Side-chain replacements in a minibinder against a Nocardioides Hpt domain

A histidine exposed on a helix was the most distinctive residue of the site studied here, on an Hpt domain-containing protein from Nocardioides. Hpt domains typically relay phosphoryl groups through a histidine in bacterial signalling. A 76-residue minibinder was modelled against the site, which it met mainly with its second and third helices. All structures and binding outcomes below came from prediction, and none was measured.

Target sequence: MEAVDRAVLERLADELGDHEAVVEIVRGYLDLLPSRLDELDIDPATETGDEATRPRRLAAHTLKSGAMLLGASALAGAAEQVEHGGGSVEAVRVEARSAARDWRRWLANALARNPRHQ

Starting binder sequence: NRRAIRIARKFLRDILPNNPDLSPKVRALIRAALVMLDRFADPPDVVSSVIAFLRSMGENDPAMERIVRRLERRLA

Predicted starting complex, target first:
């Protein structure tokens, strides 16, 4: 079972007319992923009100947006629940790990197919 | 908000030909943002998603930070 729909990535490459642009976007999203996940762990007990949850909601929104674009619908769904005050951060971490494995596998196959990168 | 989508799409579409010296990374991110605006027009707040995407992916890139600030200003 794949956490990343490779057809979504290939469709994006077709829409951009540039497979390497998608490789760069996927690599960039993976680079940011640990920081975005850490932002979900902001302890609400140290703050109250809407401002207390805004950093978590923004981080979840950011994760959802990239995950939707890059074919990780389960990650996007988990992030959406956290963005709206439900779900769990652990569920997001689980889906993020699964998606990251699939994105890294896709990157490895893309580089093997087109070794112009070094 | 269909008006915000139209403003964002026009702004981002105009960036590409008017800024030929943008890095390949920034250009790729702008093109991806345009795909988001077209593909996900039905989800609420797609413009907010595009801004979050560009801000995060272009973090610490002065050209992208300027572009995002200009887009936010136009949407205010």
């Amino acid at each position: 079972m794949e956490a990343v729909d490779r057809a979504v990535l290939e469709r994006l490459a077709d829409e951009l007319g540039d497979h390497e642009a998608v490789v760069e976007i996927v690599r960039g999203y993976l680079d940011l992923l640990p920081s975005r996940l850490d932002e979900l762990d902001i302890d609400p007990a140290t703050e109250t009100g809407d401002e207390a949850t805004r950093p978590r909601r923004l981080a979840a929104h950011t994760l959802k947006s990239g995950a939707m674009l890059l074919g990780a619908s389960a990650l996007a769904g988990a992030a959406e629940q956290v963005e709206h005050g439900g779900g769990s951060v652990e569920a997001v971490r689980v889906e993020a790990r699964s998606a990251a494995r699939d994105w890294r596998r896709w990157l490895a196959n893309a580089l093997a197919r087109n070794p112009r990168h070094q | 908000n269909r008006r915000a989508i139209r403003i964002a799409r026009k702004f981002l579409r105009d960036i590409l030909p008017n800024n030929p010296d943008l890095s390949p990374k920034v250009r790729a991110l702008i093109r991806a943002a345009l795909v988001m605006l077209d593909r996900f027009a039905d989800p609420p707040d797609v413009v907010s998603s595009v801004i979050a995407f560009l801000r995060s992916m272009g973090e610490n890139d002065p050209a992208m930070e300027r572009i995002v600030r200009r887009l936010e200003r136009r949407l205010a």

Every replacement was made in the binder, and each variant was compared with the baseline, meaning the best design up to that point.

(1) Ser56Asp altered a helix 3 serine that hydrogen-bonded to target Arg36. The variant was a poorer predicted binder and was not kept. Asp56 formed a salt bridge with Arg36 and rested against target Thr62, so the contacts did not account for the loss. The cost of partly shielding a carboxylate from water may have offset the new charge pair.

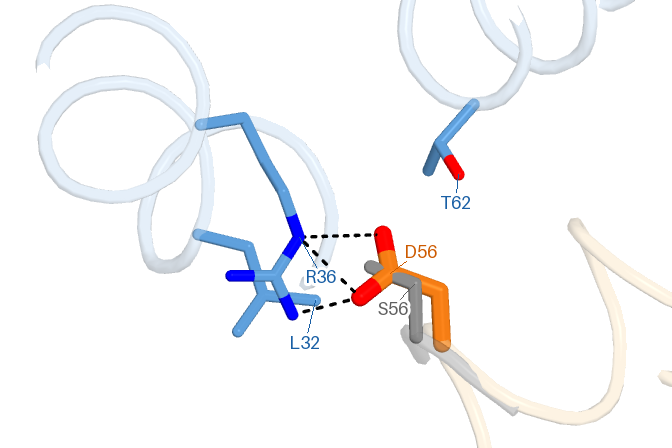
Ser56Asp beside target Leu32, Arg36 and Thr62, with the old side chain in gray, the new one in orange and target residues in blue. Here and below, any dashes link polar atoms that lie close in one sampled model; some don't hold up in repeat predictions, and the text doesn't count them.

(2) Ala28Ser added a hydroxyl to a helix 2 residue that lay against target Ala21. It was predicted to improve binding, and the variant became the baseline. Ser28 only grazed target Ala21 and Ile25, which left the gain unexplained by contacts. A polar group may simply have suited this margin of the interface.

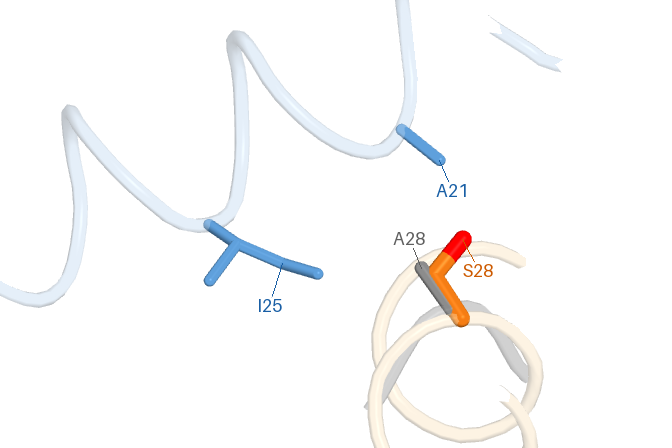
Ala28Ser with target Ala21 and Ile25.

(3) Leu29Ala shortened a helix 2 side chain that made only slight contact with target Ile25. The predicted effect was strongly negative. Ala29 still brushed Ile25, but binder Ser28 settled against target Ala21 and Ile25, and binder Ser48 lost its backbone hydrogen bond to target His61. These shifts suggested that the leucine helped hold the binder's own helices in position.

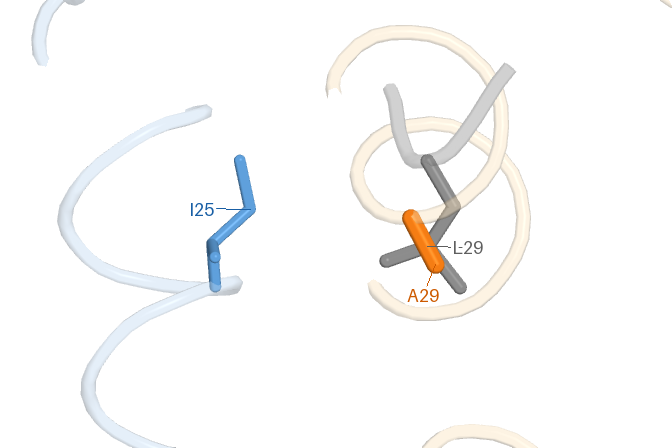
Leu29Ala with target Ile25.

(4) Ala52Gln placed a longer, polar side chain in helix 3, where the alanine lightly touched target His61, Thr62 and Ser65. This was a much poorer predicted binder. Gln52 made only glancing contact with target Leu58 and Thr62. Around target His61, binder Asp45 gained packing and Ser49 a hydrogen bond, while Ser48 lost its backbone hydrogen bond. There was probably too little room for glutamine without displacing the helix.

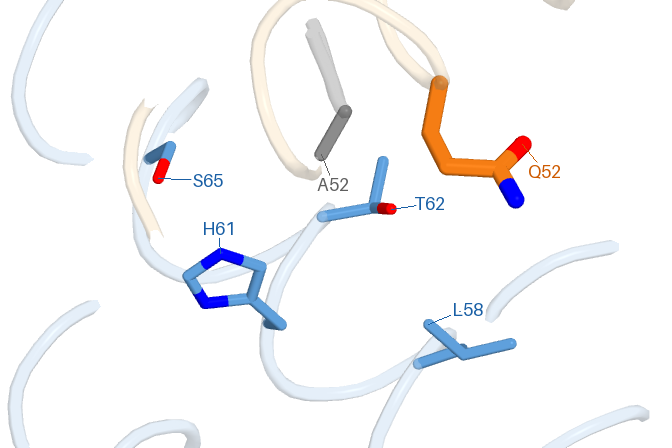
Ala52Gln with target Leu58, His61, Thr62 and Ser65.

(5) Phe53Trp enlarged the helix 3 ring that sat on target Ile25 and Leu69. The replacement was predicted to impair binding. Trp53 kept both contacts and also reached target Gly66. Its wider reach brought no benefit, perhaps because phenylalanine already filled this hydrophobic hollow and the indole crowded it.

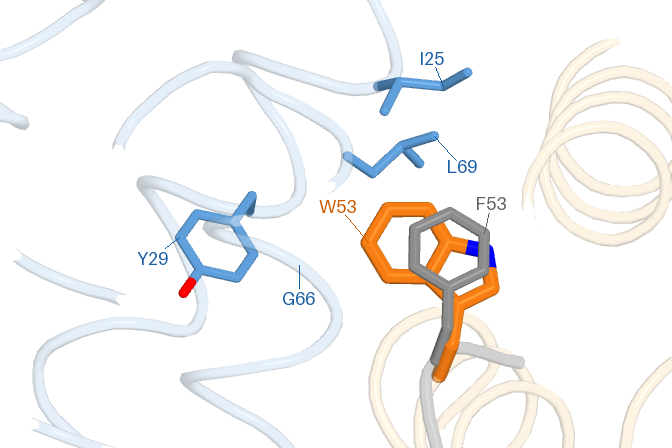
Phe53Trp with target Ile25, Tyr29, Gly66 and Leu69.

(6) Met57Ile exchanged a helix 3 methionine that lay across target Ile25, Gly28 and Tyr29. Binding was predicted to be greatly impaired. Ile57 retained Gly28 and Tyr29 but traded Ile25 for target Leu32, and binder Ser28 moved against target Ala21. A slender, flexible chain likely followed the shallow surface over the glycine better than a shorter, branched one.

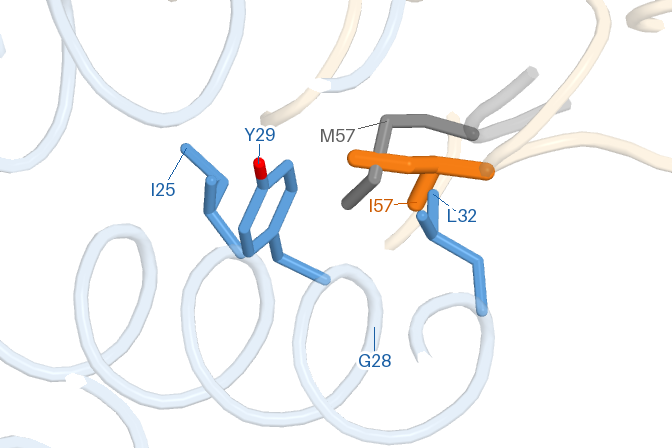
Met57Ile with target Ile25, Gly28, Tyr29 and Leu32.

(7) Arg31Tyr replaced a helix 2 arginine that both leaned on target Leu16 and hydrogen-bonded to its backbone. The predicted effect was negative. Tyr31 preserved the packing but not the hydrogen bond. Leu16 ends a target helix, where exposed carbonyls favor a positively charged donor, and losing that pairing was the likely cost.

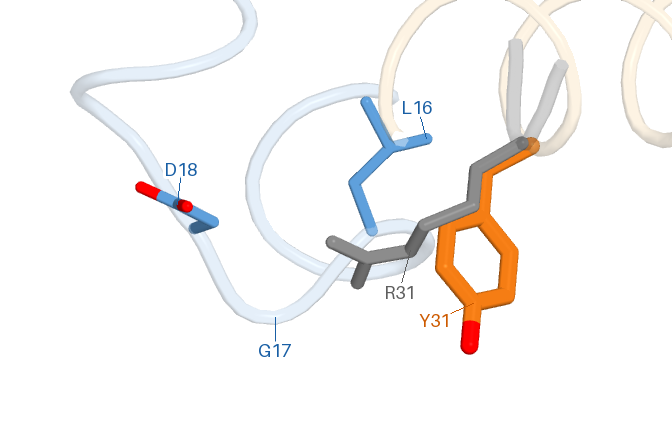
Arg31Tyr with target Leu16, Gly17 and Asp18.

(8) Ser49Pro changed a helix 3 serine that, in the baseline, hydrogen-bonded to target Ser65. The result was a far poorer predicted binder. Pro49 packed against target His61 and made no bond to Ser65. Proline lacks a backbone amide hydrogen and restricts the chain, so it may have distorted the helix where it met the histidine.

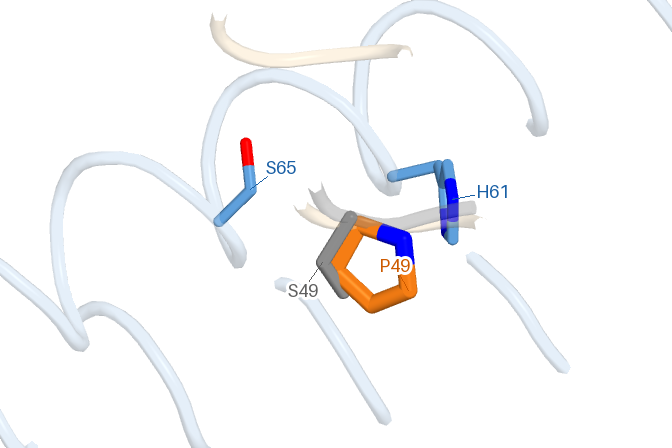
Ser49Pro with target His61 and Ser65.

(9) Ser56Phe put an aromatic ring in place of the serine bonded to target Arg36. It was predicted to impair binding severely. Phe56 pressed on target Arg36 and Thr62, and binder Ser28 gained contact with target Ala21. However, binder Phe53 came away from target Ile25, and binder Ser48 lost its backbone bond to target His61. The ring appeared to act as a wedge, loosening contacts along helix 3.

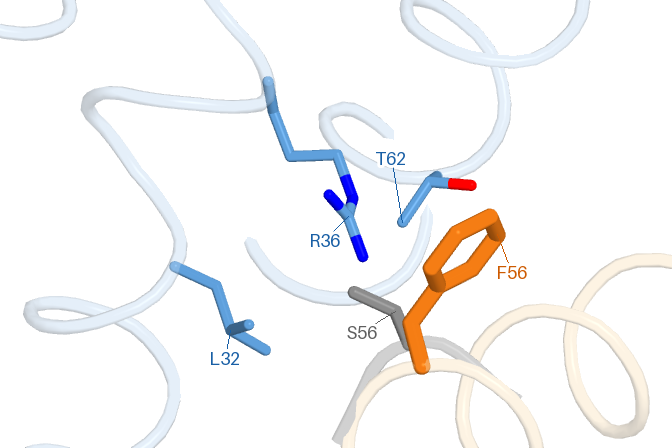
Ser56Phe with target Leu32, Arg36 and Thr62.

(10) Glu59Asp shortened a loop residue that formed a salt bridge with target Arg36. This variant was a poorer predicted binder. Asp59 held no lasting contact with the target, presumably because it fell short of the arginine. Whether the penalty came from the missing bridge or from aspartate's effect on the loop was unclear.

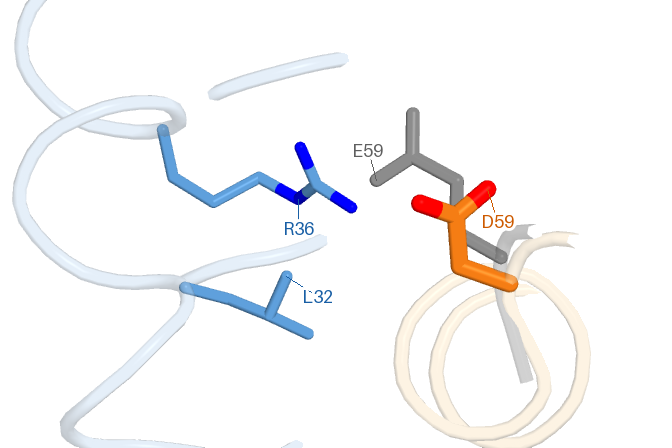
Glu59Asp with target Leu32 and Arg36.

(11) Ala32Asp introduced a charge in helix 2, where the alanine just reached target Leu16, Ile25 and Leu69. The predicted effect was heavily negative. The complex could not be modelled with confidence, so no new contacts could be assigned. A carboxylate among these aliphatic side chains would probably have shed its water without finding a polar partner.

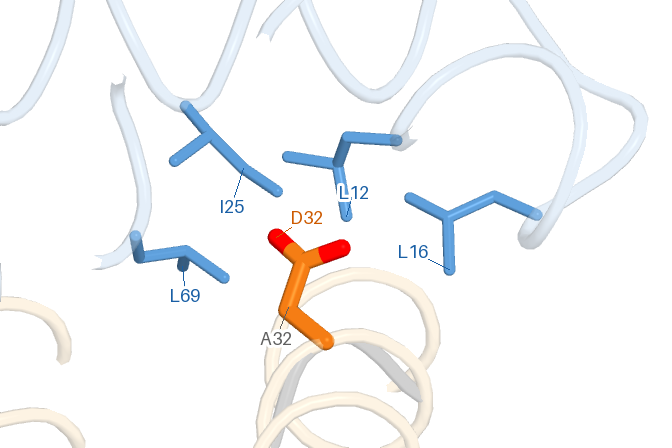
Ala32Asp, overlaid on the baseline pose, with target Leu12, Leu16, Ile25 and Leu69.

(12) Ser49Leu substituted a hydrophobic side chain for the helix 3 serine bonded to target Ser65. The variant was a better predicted binder and became the baseline, now carrying Ala28Ser+Ser49Leu. Leu49 nestled among target His61, Lys64, Ser65 and Met68. Covering this partly nonpolar patch evidently outweighed the lost hydrogen bond, and leucine, unlike proline, is well suited to a helix.

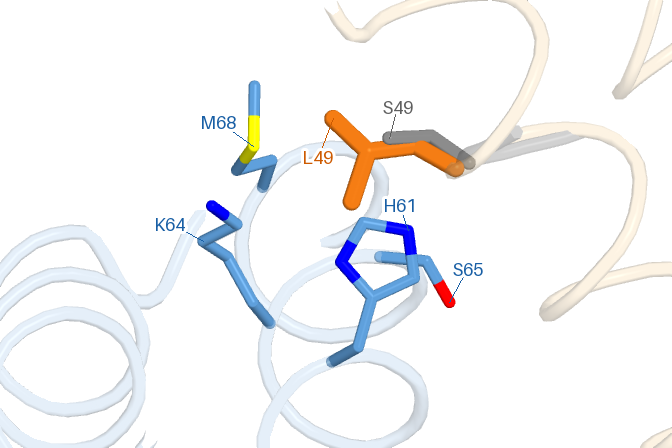
Ser49Leu with target His61, Lys64, Ser65 and Met68.

(13) Ser56Asp was tested again, now alongside Leu49, with the serine still hydrogen-bonded to target Arg36. The predicted effect was neutral, and the serine stayed. Asp56 again paired with Arg36 and touched target Thr62, while binder Arg39 gained packing on target Arg11. The earlier penalty thus seemed to depend on context, but the salt bridge gave no advantage in either setting.

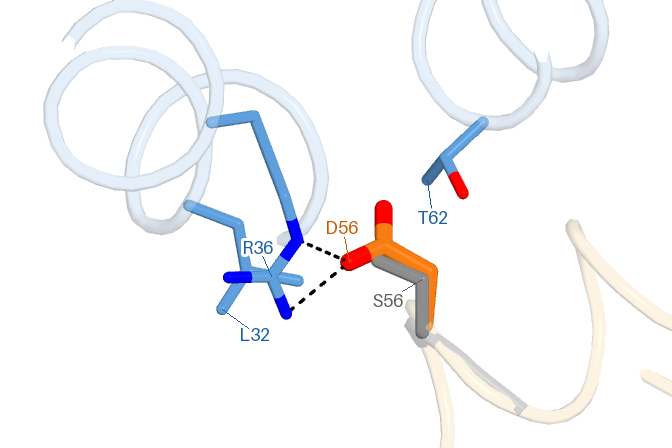
Ser56Asp with target Leu32, Arg36 and Thr62.

(14) Ala52Leu added nonpolar bulk to the helix 3 position lying close to target His61, Thr62 and Ser65. Binding was predicted to be sharply impaired, and no reliable arrangement of the complex emerged. Since polar glutamine and nonpolar leucine both fared badly, size was the likely limit at this position.

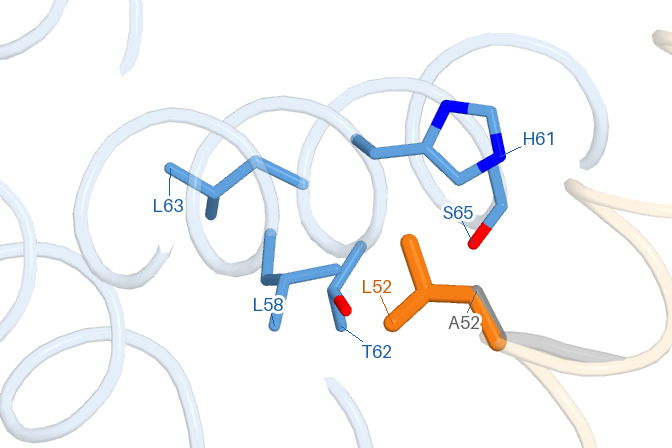
Ala52Leu, overlaid on the baseline pose, with target Leu58, His61, Thr62, Leu63 and Ser65.

(15) Glu59Tyr swapped the loop glutamate paired with target Arg36 for an uncharged aromatic residue. Predicted binding was essentially unchanged, and the baseline stood. Tyr59 made no persistent target contact. The salt bridge therefore appeared dispensable in this baseline, and its loss alone may not have explained the earlier aspartate result.

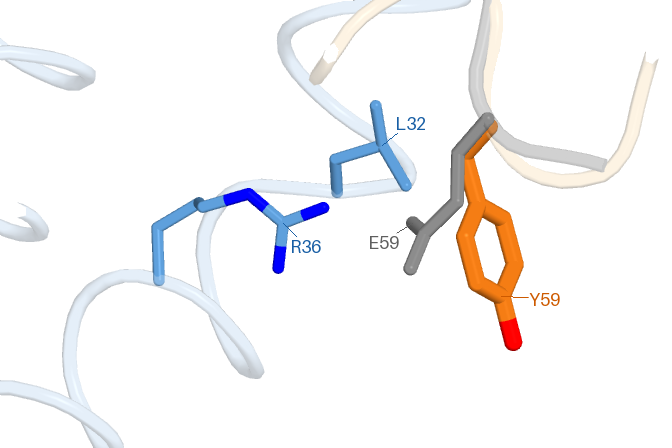
Glu59Tyr with target Leu32 and Arg36.

(16) Ser28Gln lengthened the helix 2 residue that skimmed target Ala21 and Ile25. The variant was a comparable predicted binder and was not adopted. Gln28 packed on Ala21. The position seemed open enough to accept either a short or a long polar side chain.

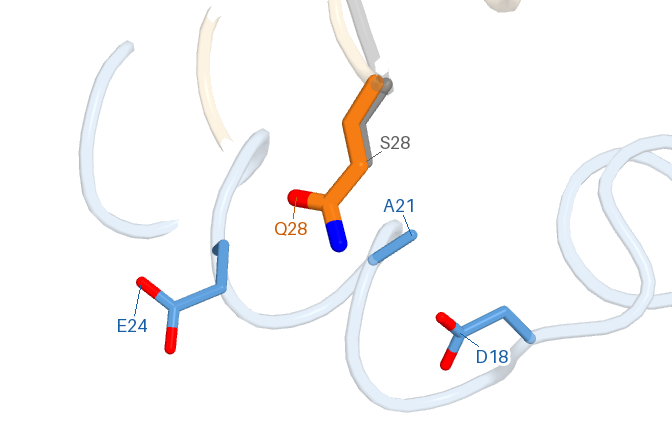
Ser28Gln with target Asp18, Ala21 and Glu24.

(17) Pro43Arg changed a proline in the loop between helices 2 and 3 that had no stable contact with the target. It was predicted to improve binding and was kept. Arg43 formed a salt bridge with target Glu80 and lay against target Met68. It also came near the like-charged target Lys64, as binder Asp45 did with Glu80. The added charge pair and packing apparently outweighed these repulsions.

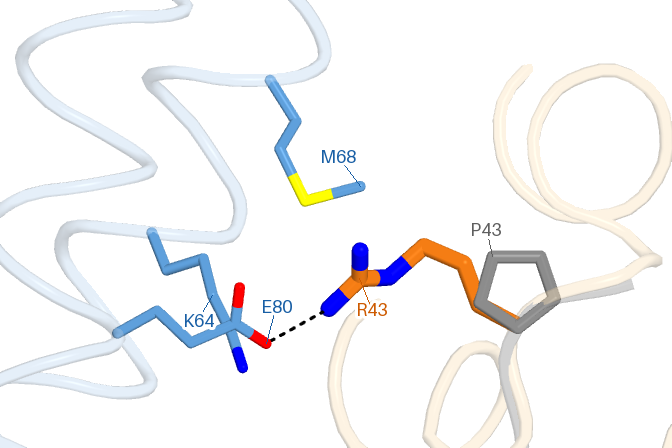
Pro43Arg with target Lys64, Met68 and Glu80.

The best design overall carried Ala28Ser+Pro43Arg+Ser49Leu. It was a far better predicted binder than the starting design, and its interface was modelled with confidence.

Final binder sequence: NRRAIRIARKFLRDILPNNPDLSPKVRSLIRAALVMLDRFADRPDVVSLVIAFLRSMGENDPAMERIVRRLERRLA

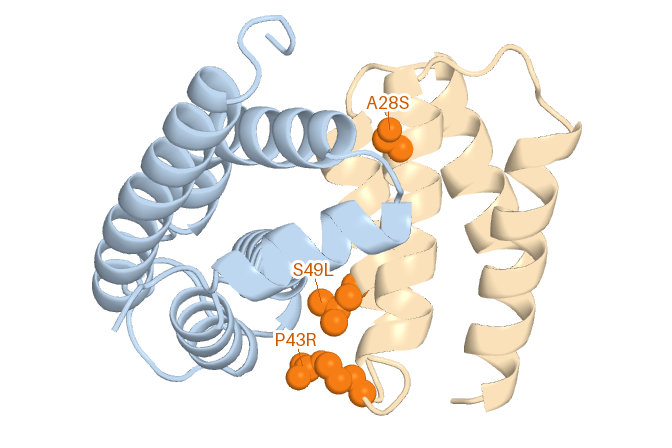
The final complex, with the target in pale blue, the binder in pale orange and the side chains that differ from the start as orange spheres.

Taken together, the predictions favored close-fitting hydrophobic cover of the target surface around Ile25, Tyr29, Met68 and Leu69. Binder Phe53 and Met57 suited it better than tryptophan and isoleucine, respectively, and Leu49 extended the cover to target His61 and Lys64. Binder Val35, Met36 and Phe40 also packed against the target but were never varied. Alanine was favored at the tight binder positions 32 and 52, and leucine at 29, probably as internal support.

Around this core, the predictions favored binder Arg31 at the backbone of target Leu16, Arg43 at target Glu80, a small serine at binder position 56 and a polar residue at 28. Binder Arg39 paired with target Glu15 and binder Ser48 bonded to target His61, though neither was tested directly. Salt bridges to target Arg36 offered no consistent predicted benefit. The changes to avoid were bulk at binder positions 52 and 56, a buried acid at 32, proline at 49, branching at 57, and shorter side chains at 29 and 59.